The target is a YlbF family regulator from Pseudomonas.

Target sequence: MNIIALKQSAIDLREKLDFYKDKEPAAIALYQQLEHLISAAERGVFKEKMQARDIPGYRTFVESNLEQYSDLSKAYNNFFIELNDGRKSQAFEMLQEMLRKSRL

Starting minibinder sequence: SAPLRFYRLLRKIQKKYGLSDKEIEKMMKDTFEDMRRLIRLYFGKSELAKRLLKKADLQEKAMIKIFKKGPGKEAEKELEEAVEKIIKL

This is the structural model for those sequences.
Amino acid sequence: MNIIALKQSAIDLREKLDFYKDKEPAAIALYQQLEHLISAAERGVFKEKMQARDIPGYRTFVESNLEQYSDLSKAYNNFFIELNDGRKSQAFEMLQEMLRKSRL
Amino acid sequence: SAPLRFYRLLRKIQKKYGLSDKEIEKMMKDTFEDMRRLIRLYFGKSELAKRLLKKADLQEKAMIKIFKKGPGKEAEKELEEAVEKIIKL
């Protein structure tokens, strides 16, 4: 787990959630689901990755209109990936190879 | 390739723990579902996401089909060829 990257992703996500919470009720719900995890990441106290199924907010995100906000989407996605340590997964490795070779 | 490394890992795990072919197929499906989840998280509903999701579906289908033929160097060669074709689509 990259603790520095996780901390930065949490800071970025909090910034976007703070901006959108006054505009979108779903952003309030997402913020409430994630705030404890964001706080722990900002403090650098995470010890273990989380499985994708255990990271809250995915359903709130995809079932709401929040997907339209690309900056919030990017911030959530980065935080999700750092929590999951997803860059070392077989799924991530296959995606990265597909992206790299498709650009050729 | 990454798909070939994943395939080889699954064969090693199957042998080490005595897993059934059905259990390995579930692990394949779960991993490709995670891959599709990552594509959606990174690229949303973009045209790039649609193209990548199609390629992920094709890679999954190829891996399951080749897995059902059994282990061996011929299966690995067939998988590598299929992956190369799919990436170029």

All structures and outcomes here are computational predictions, judged at the binding interface, rather than measurements.

Can I order the binder with R5K+L52R without worrying about losing binding?

No, binding is predicted to drop. In the starting binder, Arg5 on helix 1 forms a salt bridge with target Glu93, and Leu52 on helix 3 rests against target Met98 and Leu99. The variant cannot be placed reliably on the target. A charged arginine may suit that hydrophobic patch poorly, but this round cannot separate the two substitutions. The starting design remains the parent sequence.

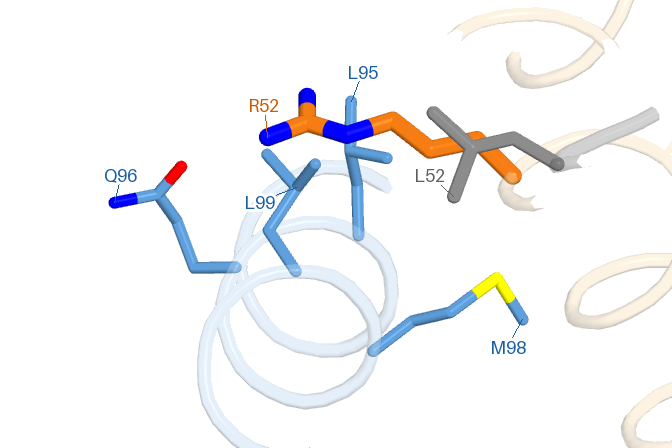
L52R laid onto the parent's pose near target Met98 and Leu99, with the old side chain gray, the new one orange and target residues blue. Here and below, any dashes link polar atoms that lie close in one sampled model; the description keeps to bonds found in a majority of the models.

What is the expected binding outcome of A2Y+T31W?

Probably diminished binding. Binder Ala2, on helix 1, fits against target Glu93, Met94 and Glu97, and its backbone hydrogen bonds to Glu97. Binder Thr31, on helix 2, touches target Gln90 and Ala91. No dependable binding arrangement emerges with the two aromatic replacements, perhaps because one or both are too bulky. Neither is kept.

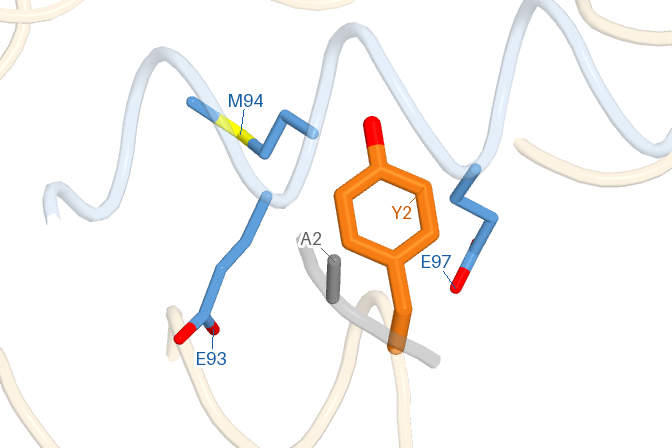
A2Y laid onto the parent's pose beside target Glu93, Met94 and Glu97.

If L9N+I87Y were made, would you call the result a stronger or weaker binder?

Stronger, by prediction. On binder helix 4, Ile87 touches only target Lys101, whereas Tyr87 spans Glu97, Met98 and Lys101, hydrogen bonds to Glu97, and forms a backbone-to-backbone hydrogen bond with target Arg103. On helix 1, Asn9 only grazes target Gln90, where Leu9 sat firmly, and binder Thr31, Met35 and Gln59 lose some contact. Tyrosine's broad ring and polar tip plausibly outweigh those losses, though its effect is not isolated. Both substitutions enter the parent sequence.

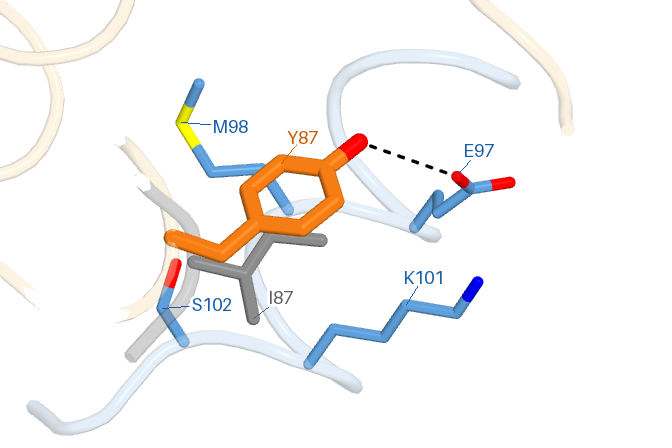
I87Y with target Glu97, Met98, Lys101 and Ser102.

I need a binder at least as good as the parent sequence. Does L41F+R51Y clear that bar?

No, it is predicted to fall far short. Binder Leu41, on helix 2, nestles among target Tyr58, Tyr76, Asn77 and Phe80, with a backbone hydrogen bond to Asn77. Binder Arg51, on helix 3, bonds to the backbone of target Arg103 and leans on Leu104. The variant has no trustworthy pose, so crowding by phenylalanine and loss of the arginine's bond are only possible explanations. The pair is dropped.

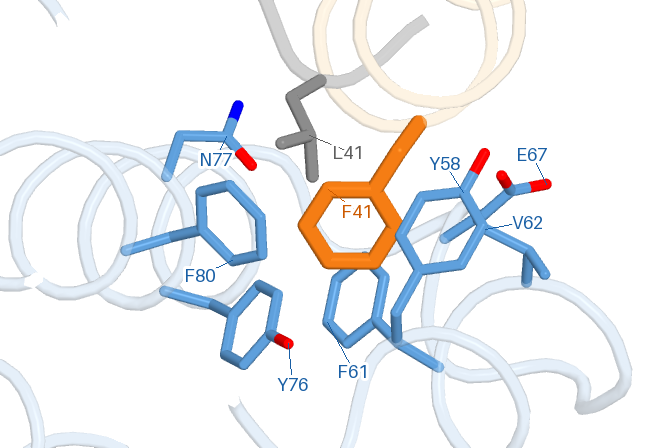
L41F laid onto the parent's pose among target Tyr58, Tyr76, Asn77 and Phe80.

Can I order R5K alone without worrying about losing binding?

Yes, predicted binding holds about steady. Binder Lys5 keeps the salt bridge to target Glu93, so either positive side chain seems adequate. Elsewhere, binder Arg37 shifts from target Tyr58 to Ala52 and Arg53. This points to L52R as the likelier problem in the first round, although the background has since changed. The parent sequence retains Arg5.

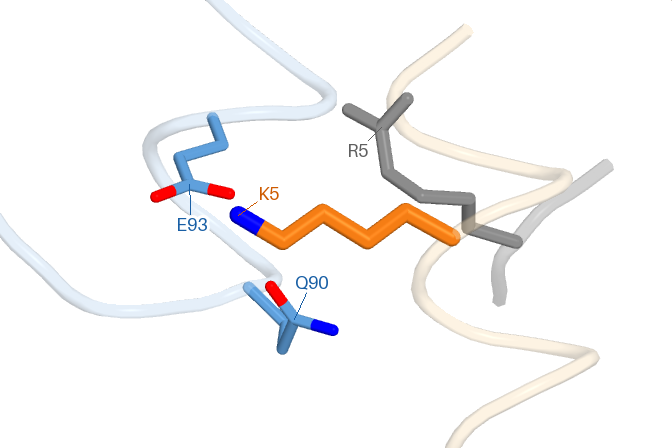
R5K with target Gln90 and Glu93.

What is the expected binding outcome of Q59S+Y87R?

Probably diminished binding. Binder Gln59, on helix 3, merely brushes target Met94 and Met98, while Tyr87 engages target Glu97, Met98, Lys101 and Arg103. The variant's position is too uncertain to reveal new contacts. Trading the aromatic ring for a positive charge near target Lys101 could be costly, but the serine may also contribute. Neither is carried forward.

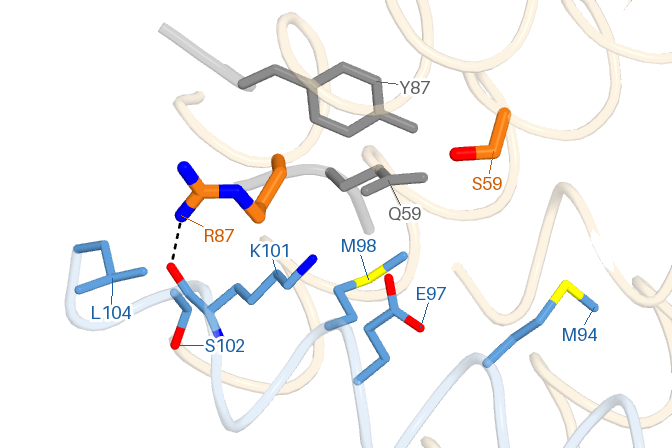
Q59S+Y87R with target Met94, Glu97, Met98 and Lys101.

If D30N were made, would you call the result a stronger or weaker binder?

Neither; the prediction is comparable to before. Binder Asp30, on helix 2, has no consistent target partner, and Asn30 only skims target Arg53. Removing the negative charge seems to matter little at this fringe of the interface. Asp30 stays.

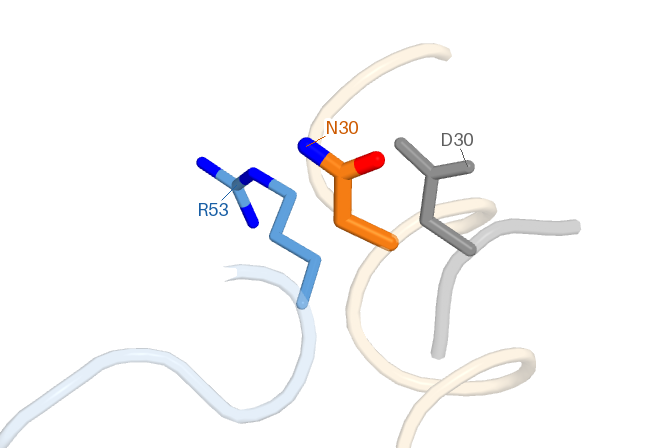
D30N with target Arg53.

I need to at least match the parent sequence. Does N9I clear that bar?

Yes, it roughly matches it in predicted binding. Binder Asn9 and Ile9 both make only glancing contact with target Gln90, so in this arrangement polarity appears to make little difference. Binder Thr31 regains contact with target Gln90, and Met35 with target Ala91, without clear benefit. Asn9 is retained.

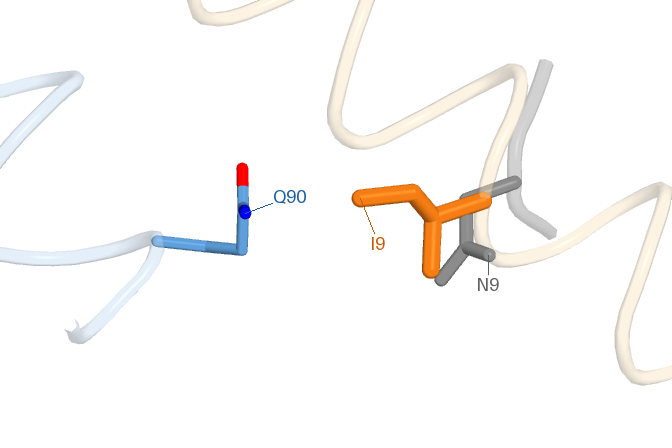
N9I with target Gln90.

Can I order K45Y without worrying about losing binding?

Yes, binding is expected to hold steady. Lys45, in a binder loop, forms a salt bridge with target Glu67. Tyr45 instead lies against Glu67 and hydrogen bonds to the backbone of target Val62, while binder Tyr42 picks up target Asn77. The exchange looks roughly even, and the parent sequence keeps Lys45.

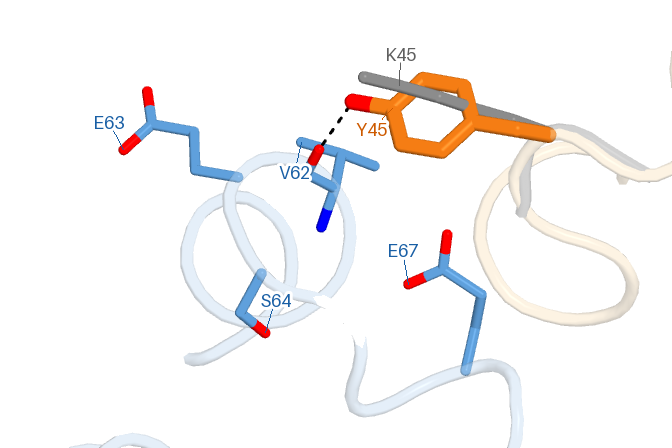
K45Y near target Val62 and Glu67, with the parent laid onto the variant's pose.

What is the expected binding outcome of L10M+L38F?

Probably much improved binding. On binder helix 2, Leu38 contacts target Ile81, Ala91 and Phe92; Phe38 keeps these and also reaches Phe80, suggesting that the ring fills this hydrophobic site more fully. On helix 1, Met10 grazes target Gln90, whereas Leu10 had no stable contact. Neighboring Asn9 now settles against Gln90 and hydrogen bonds to it, and binder Arg37 meets target Arg53.

Some interactions go: binder Leu41's packing against target Asn77, Tyr42's against target Ile81, and Tyr87's hydrogen bond to target Glu97. The gain cannot be assigned to either substitution alone, and both join the parent sequence.

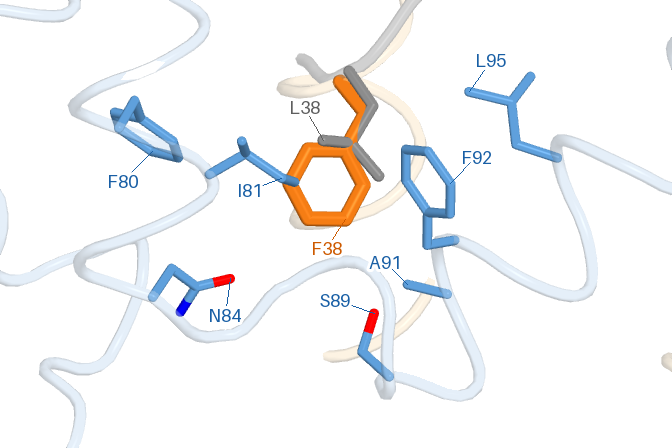
L38F among target Phe80, Ile81, Ala91 and Phe92.

If N9L were made, would you call the result a stronger or weaker binder?

Much weaker, as modelled. Binder Leu9 still contacts target Gln90, but its hydrocarbon side chain cannot make the hydrogen bond that Asn9 now supplies. Binder Arg37 also loses target Arg53, while Met35 gains target Ala91. Isoleucine was tolerated here before that bond existed, which suggests that asparagine's value depends on the surrounding design. Asn9 stays.

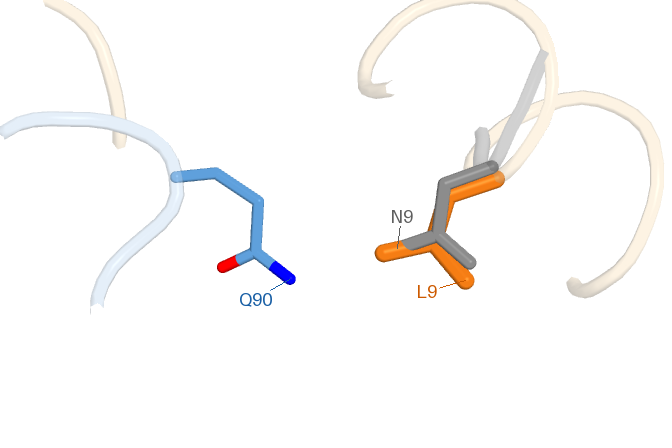
N9L with target Gln90.

I need a binder no worse than the parent sequence. Does L52M+Y87Q qualify?

No, its predicted binding falls far short. Binder Leu52 sits against target Met98, Leu99 and Leu104, and Tyr87 engages target Met98, Lys101 and Arg103. Neither Met52 nor Gln87 holds a lasting contact, and binder Leu48 and Arg51 also let go of the target's C-terminal tail. The more flexible replacements may support this region less well, though their shares are unknown. Both are discarded.

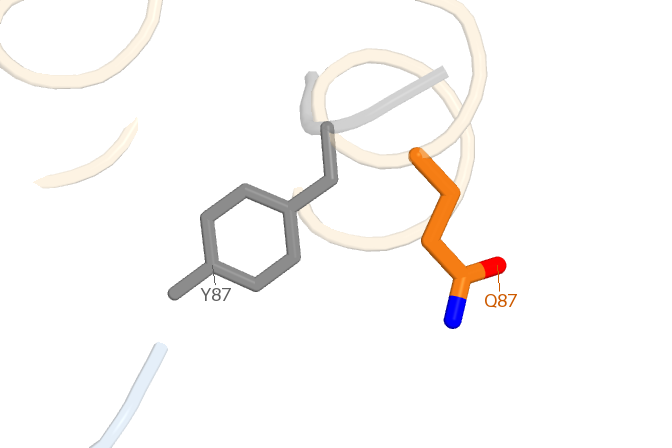
Y87Q with the parent laid onto the variant's pose and no target residue near enough to draw.

Can I order Q59I without worrying about losing binding?

Yes, binding is predicted to improve. Binder Gln59 brushes target Met94 and Met98, and Ile59 only brushes Met98, so direct contacts do not explain the gain. Elsewhere, binder Met35 regains target Ala91, Tyr87 recovers its hydrogen bond to target Glu97, and Arg51 moves its bond from the backbone of target Arg103 to that of Leu104. The effect may therefore be indirect. Ile59 enters the parent sequence.

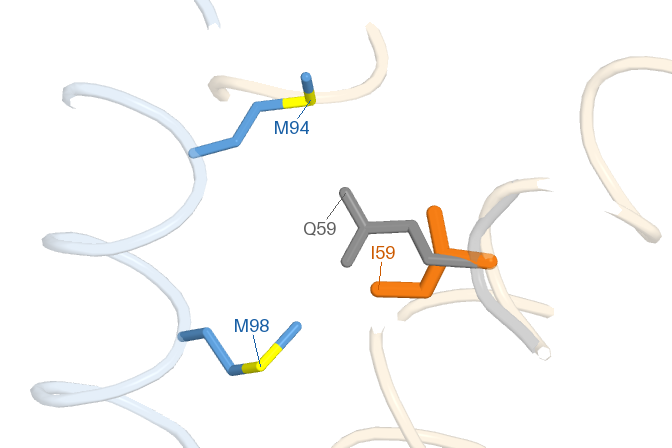
Q59I with target Met94 and Met98.

What is the expected binding outcome of L89Q?

Probably unchanged binding. At the binder's C-terminus, leucine and glutamine alike scarcely reach target Arg103, so their different chemistry seems to have little to act on. Binder Lys55 gains packing against target Ser102 and Leu104, with no clear advantage. Leu89 remains.

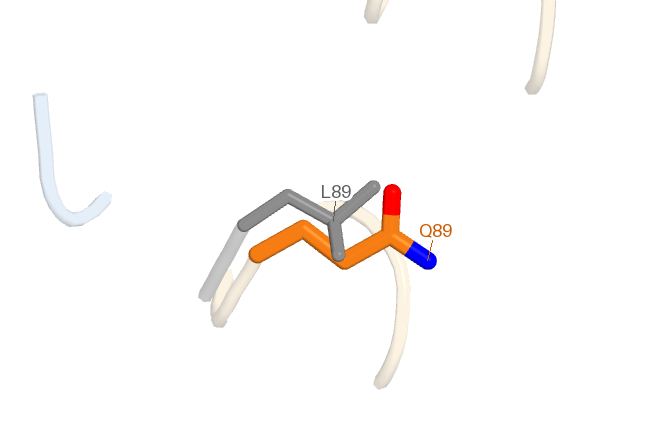
L89Q, with no target residue near enough to draw.

If R40H were made, would you call the result a stronger or weaker binder?

Much weaker, according to the prediction. Binder Arg40, on helix 2, lies along target Tyr58 and Val62, hydrogen bonds to the Val62 backbone and forms a salt bridge with target Glu67. His40 keeps the packing but neither polar interaction, plausibly because it is shorter and mostly uncharged. Binder Tyr42 gains target Ile81 and Phe92, but binder Met35, Leu41 and Arg51 all lose interactions. Arg40 is kept.

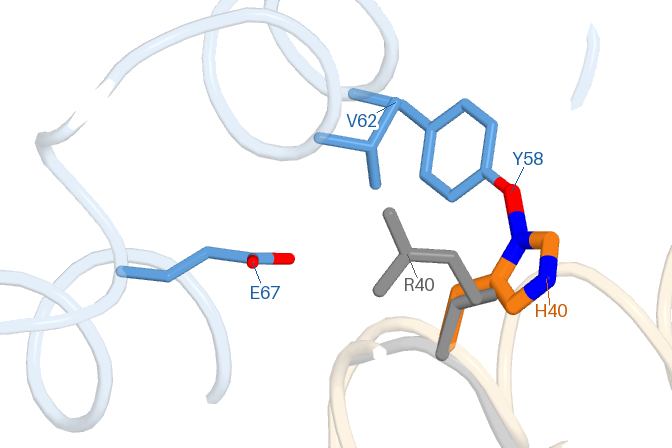
R40H with target Tyr58, Val62 and Glu67.

I need a binder at least as good as the parent sequence. Does L41M clear that bar?

No, it is predicted to fall short. Binder Met41 preserves contact with target Tyr58, Asn77 and Phe80, including the backbone hydrogen bond, but loses Phe61 and Tyr76. Adjacent Arg40 also gives up its hold on target Val62 and Glu67. Branched leucine may fit this aromatic pocket better and help position its neighbor. Leu41 stays.

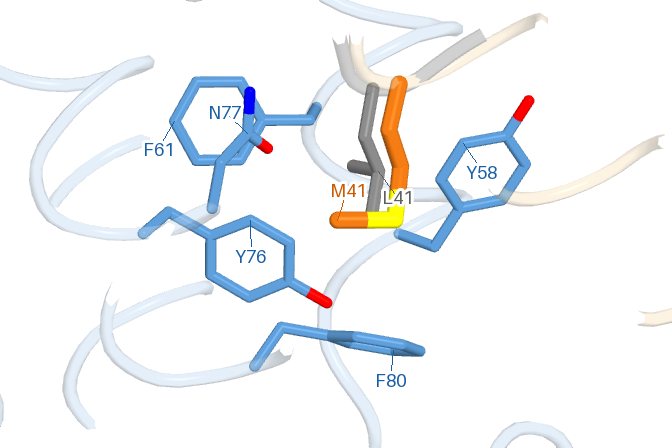
L41M among target Tyr58, Phe61, Tyr76, Asn77 and Phe80.

Can I order L52K+Y87Q without worrying about losing binding?

No, predicted binding drops sharply. Binder Lys52 still reaches target Met98 and Leu99 but misses Leu104. Gln87 retains only target Lys101, losing Tyr87's interactions with target Glu97, Met98, Ser102 and Arg103. Binder Arg51 releases target Leu104, and Lys55 loses its hydrogen bond to target Ser102. As with L52M+Y87Q, a looser grip on the tail is a plausible cause, but neither substitution is isolated. The parent sequence stands.

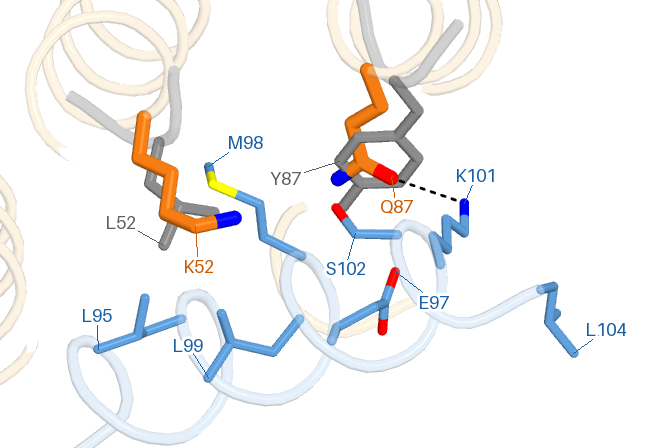
L52K+Y87Q with target Glu97, Met98, Leu99, Lys101, Ser102 and Leu104.

What is the expected binding outcome of M10I+R40K?

Probably greatly diminished binding. Binder Ile10 loses Met10's faint contact with target Gln90. Lys40 only grazes target Tyr58, without arginine's bonds to target Val62 and Glu67. Together with R40H, this suggests that the site needs arginine's reach and forked hydrogen-bonding group as well as its charge, although M10I may share responsibility. Neither is kept.

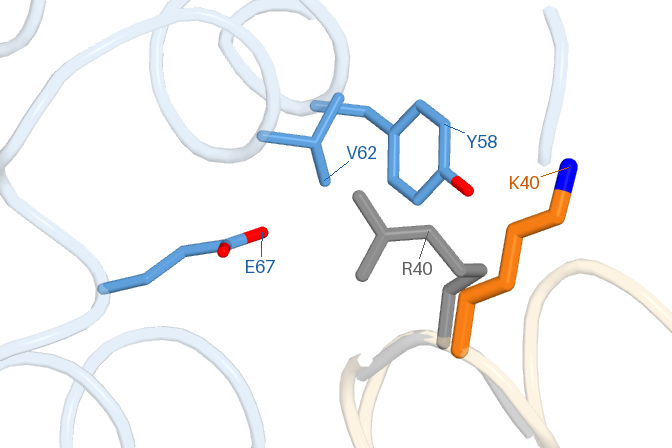
R40K with target Tyr58, Val62 and Glu67.

The best design overall carries L9N+L10M+L38F+Q59I+I87Y. It is predicted to bind far better than the starting design, with a confidently modelled interface.

Final sequence: SAPLRFYRNMRKIQKKYGLSDKEIEKMMKDTFEDMRRFIRLYFGKSELAKRLLKKADLIEKAMIKIFKKGPGKEAEKELEEAVEKIYKL

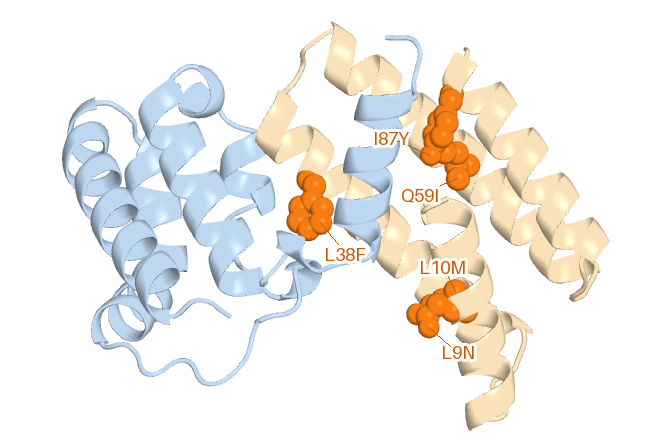
The whole final complex, with the target pale blue, the binder pale orange and side chains that differ from the start as orange spheres.

The predictions favor a hydrophobic center on binder helix 2: leucine at 41 among target Tyr58, Phe61, Tyr76 and Phe80, and phenylalanine at 38, introduced together with Met10, against target Phe80, Ile81, Ala91 and Phe92. Beside these, they favor arginine at 40 to reach target Val62 and Glu67. Binder Phe6, Phe32, Met35, Ile39 and Phe43 cover the target's hydrophobic stretch from Met94 to Leu99, though they were never varied.

Toward the target's tail, the favored designs combine Leu52 and Tyr87 for nonpolar packing with hydrogen bonds from Arg51, Lys55 and Tyr87, while Ile59 appears to help indirectly. On binder helix 1, they keep a positive side chain at 5 for target Glu93, and asparagine at 9 where it can bond to target Gln90. Binder positions 30, 45 and 89 tolerate the substitutions tried. The predictions argue against replacing Arg40, reshaping Leu41 or removing Asn9's established hydrogen bond. With less certainty, since these changes came in pairs, they also discourage positive charge at 52, loss of the ring at 87, and bulky aromatics at 2 and 31.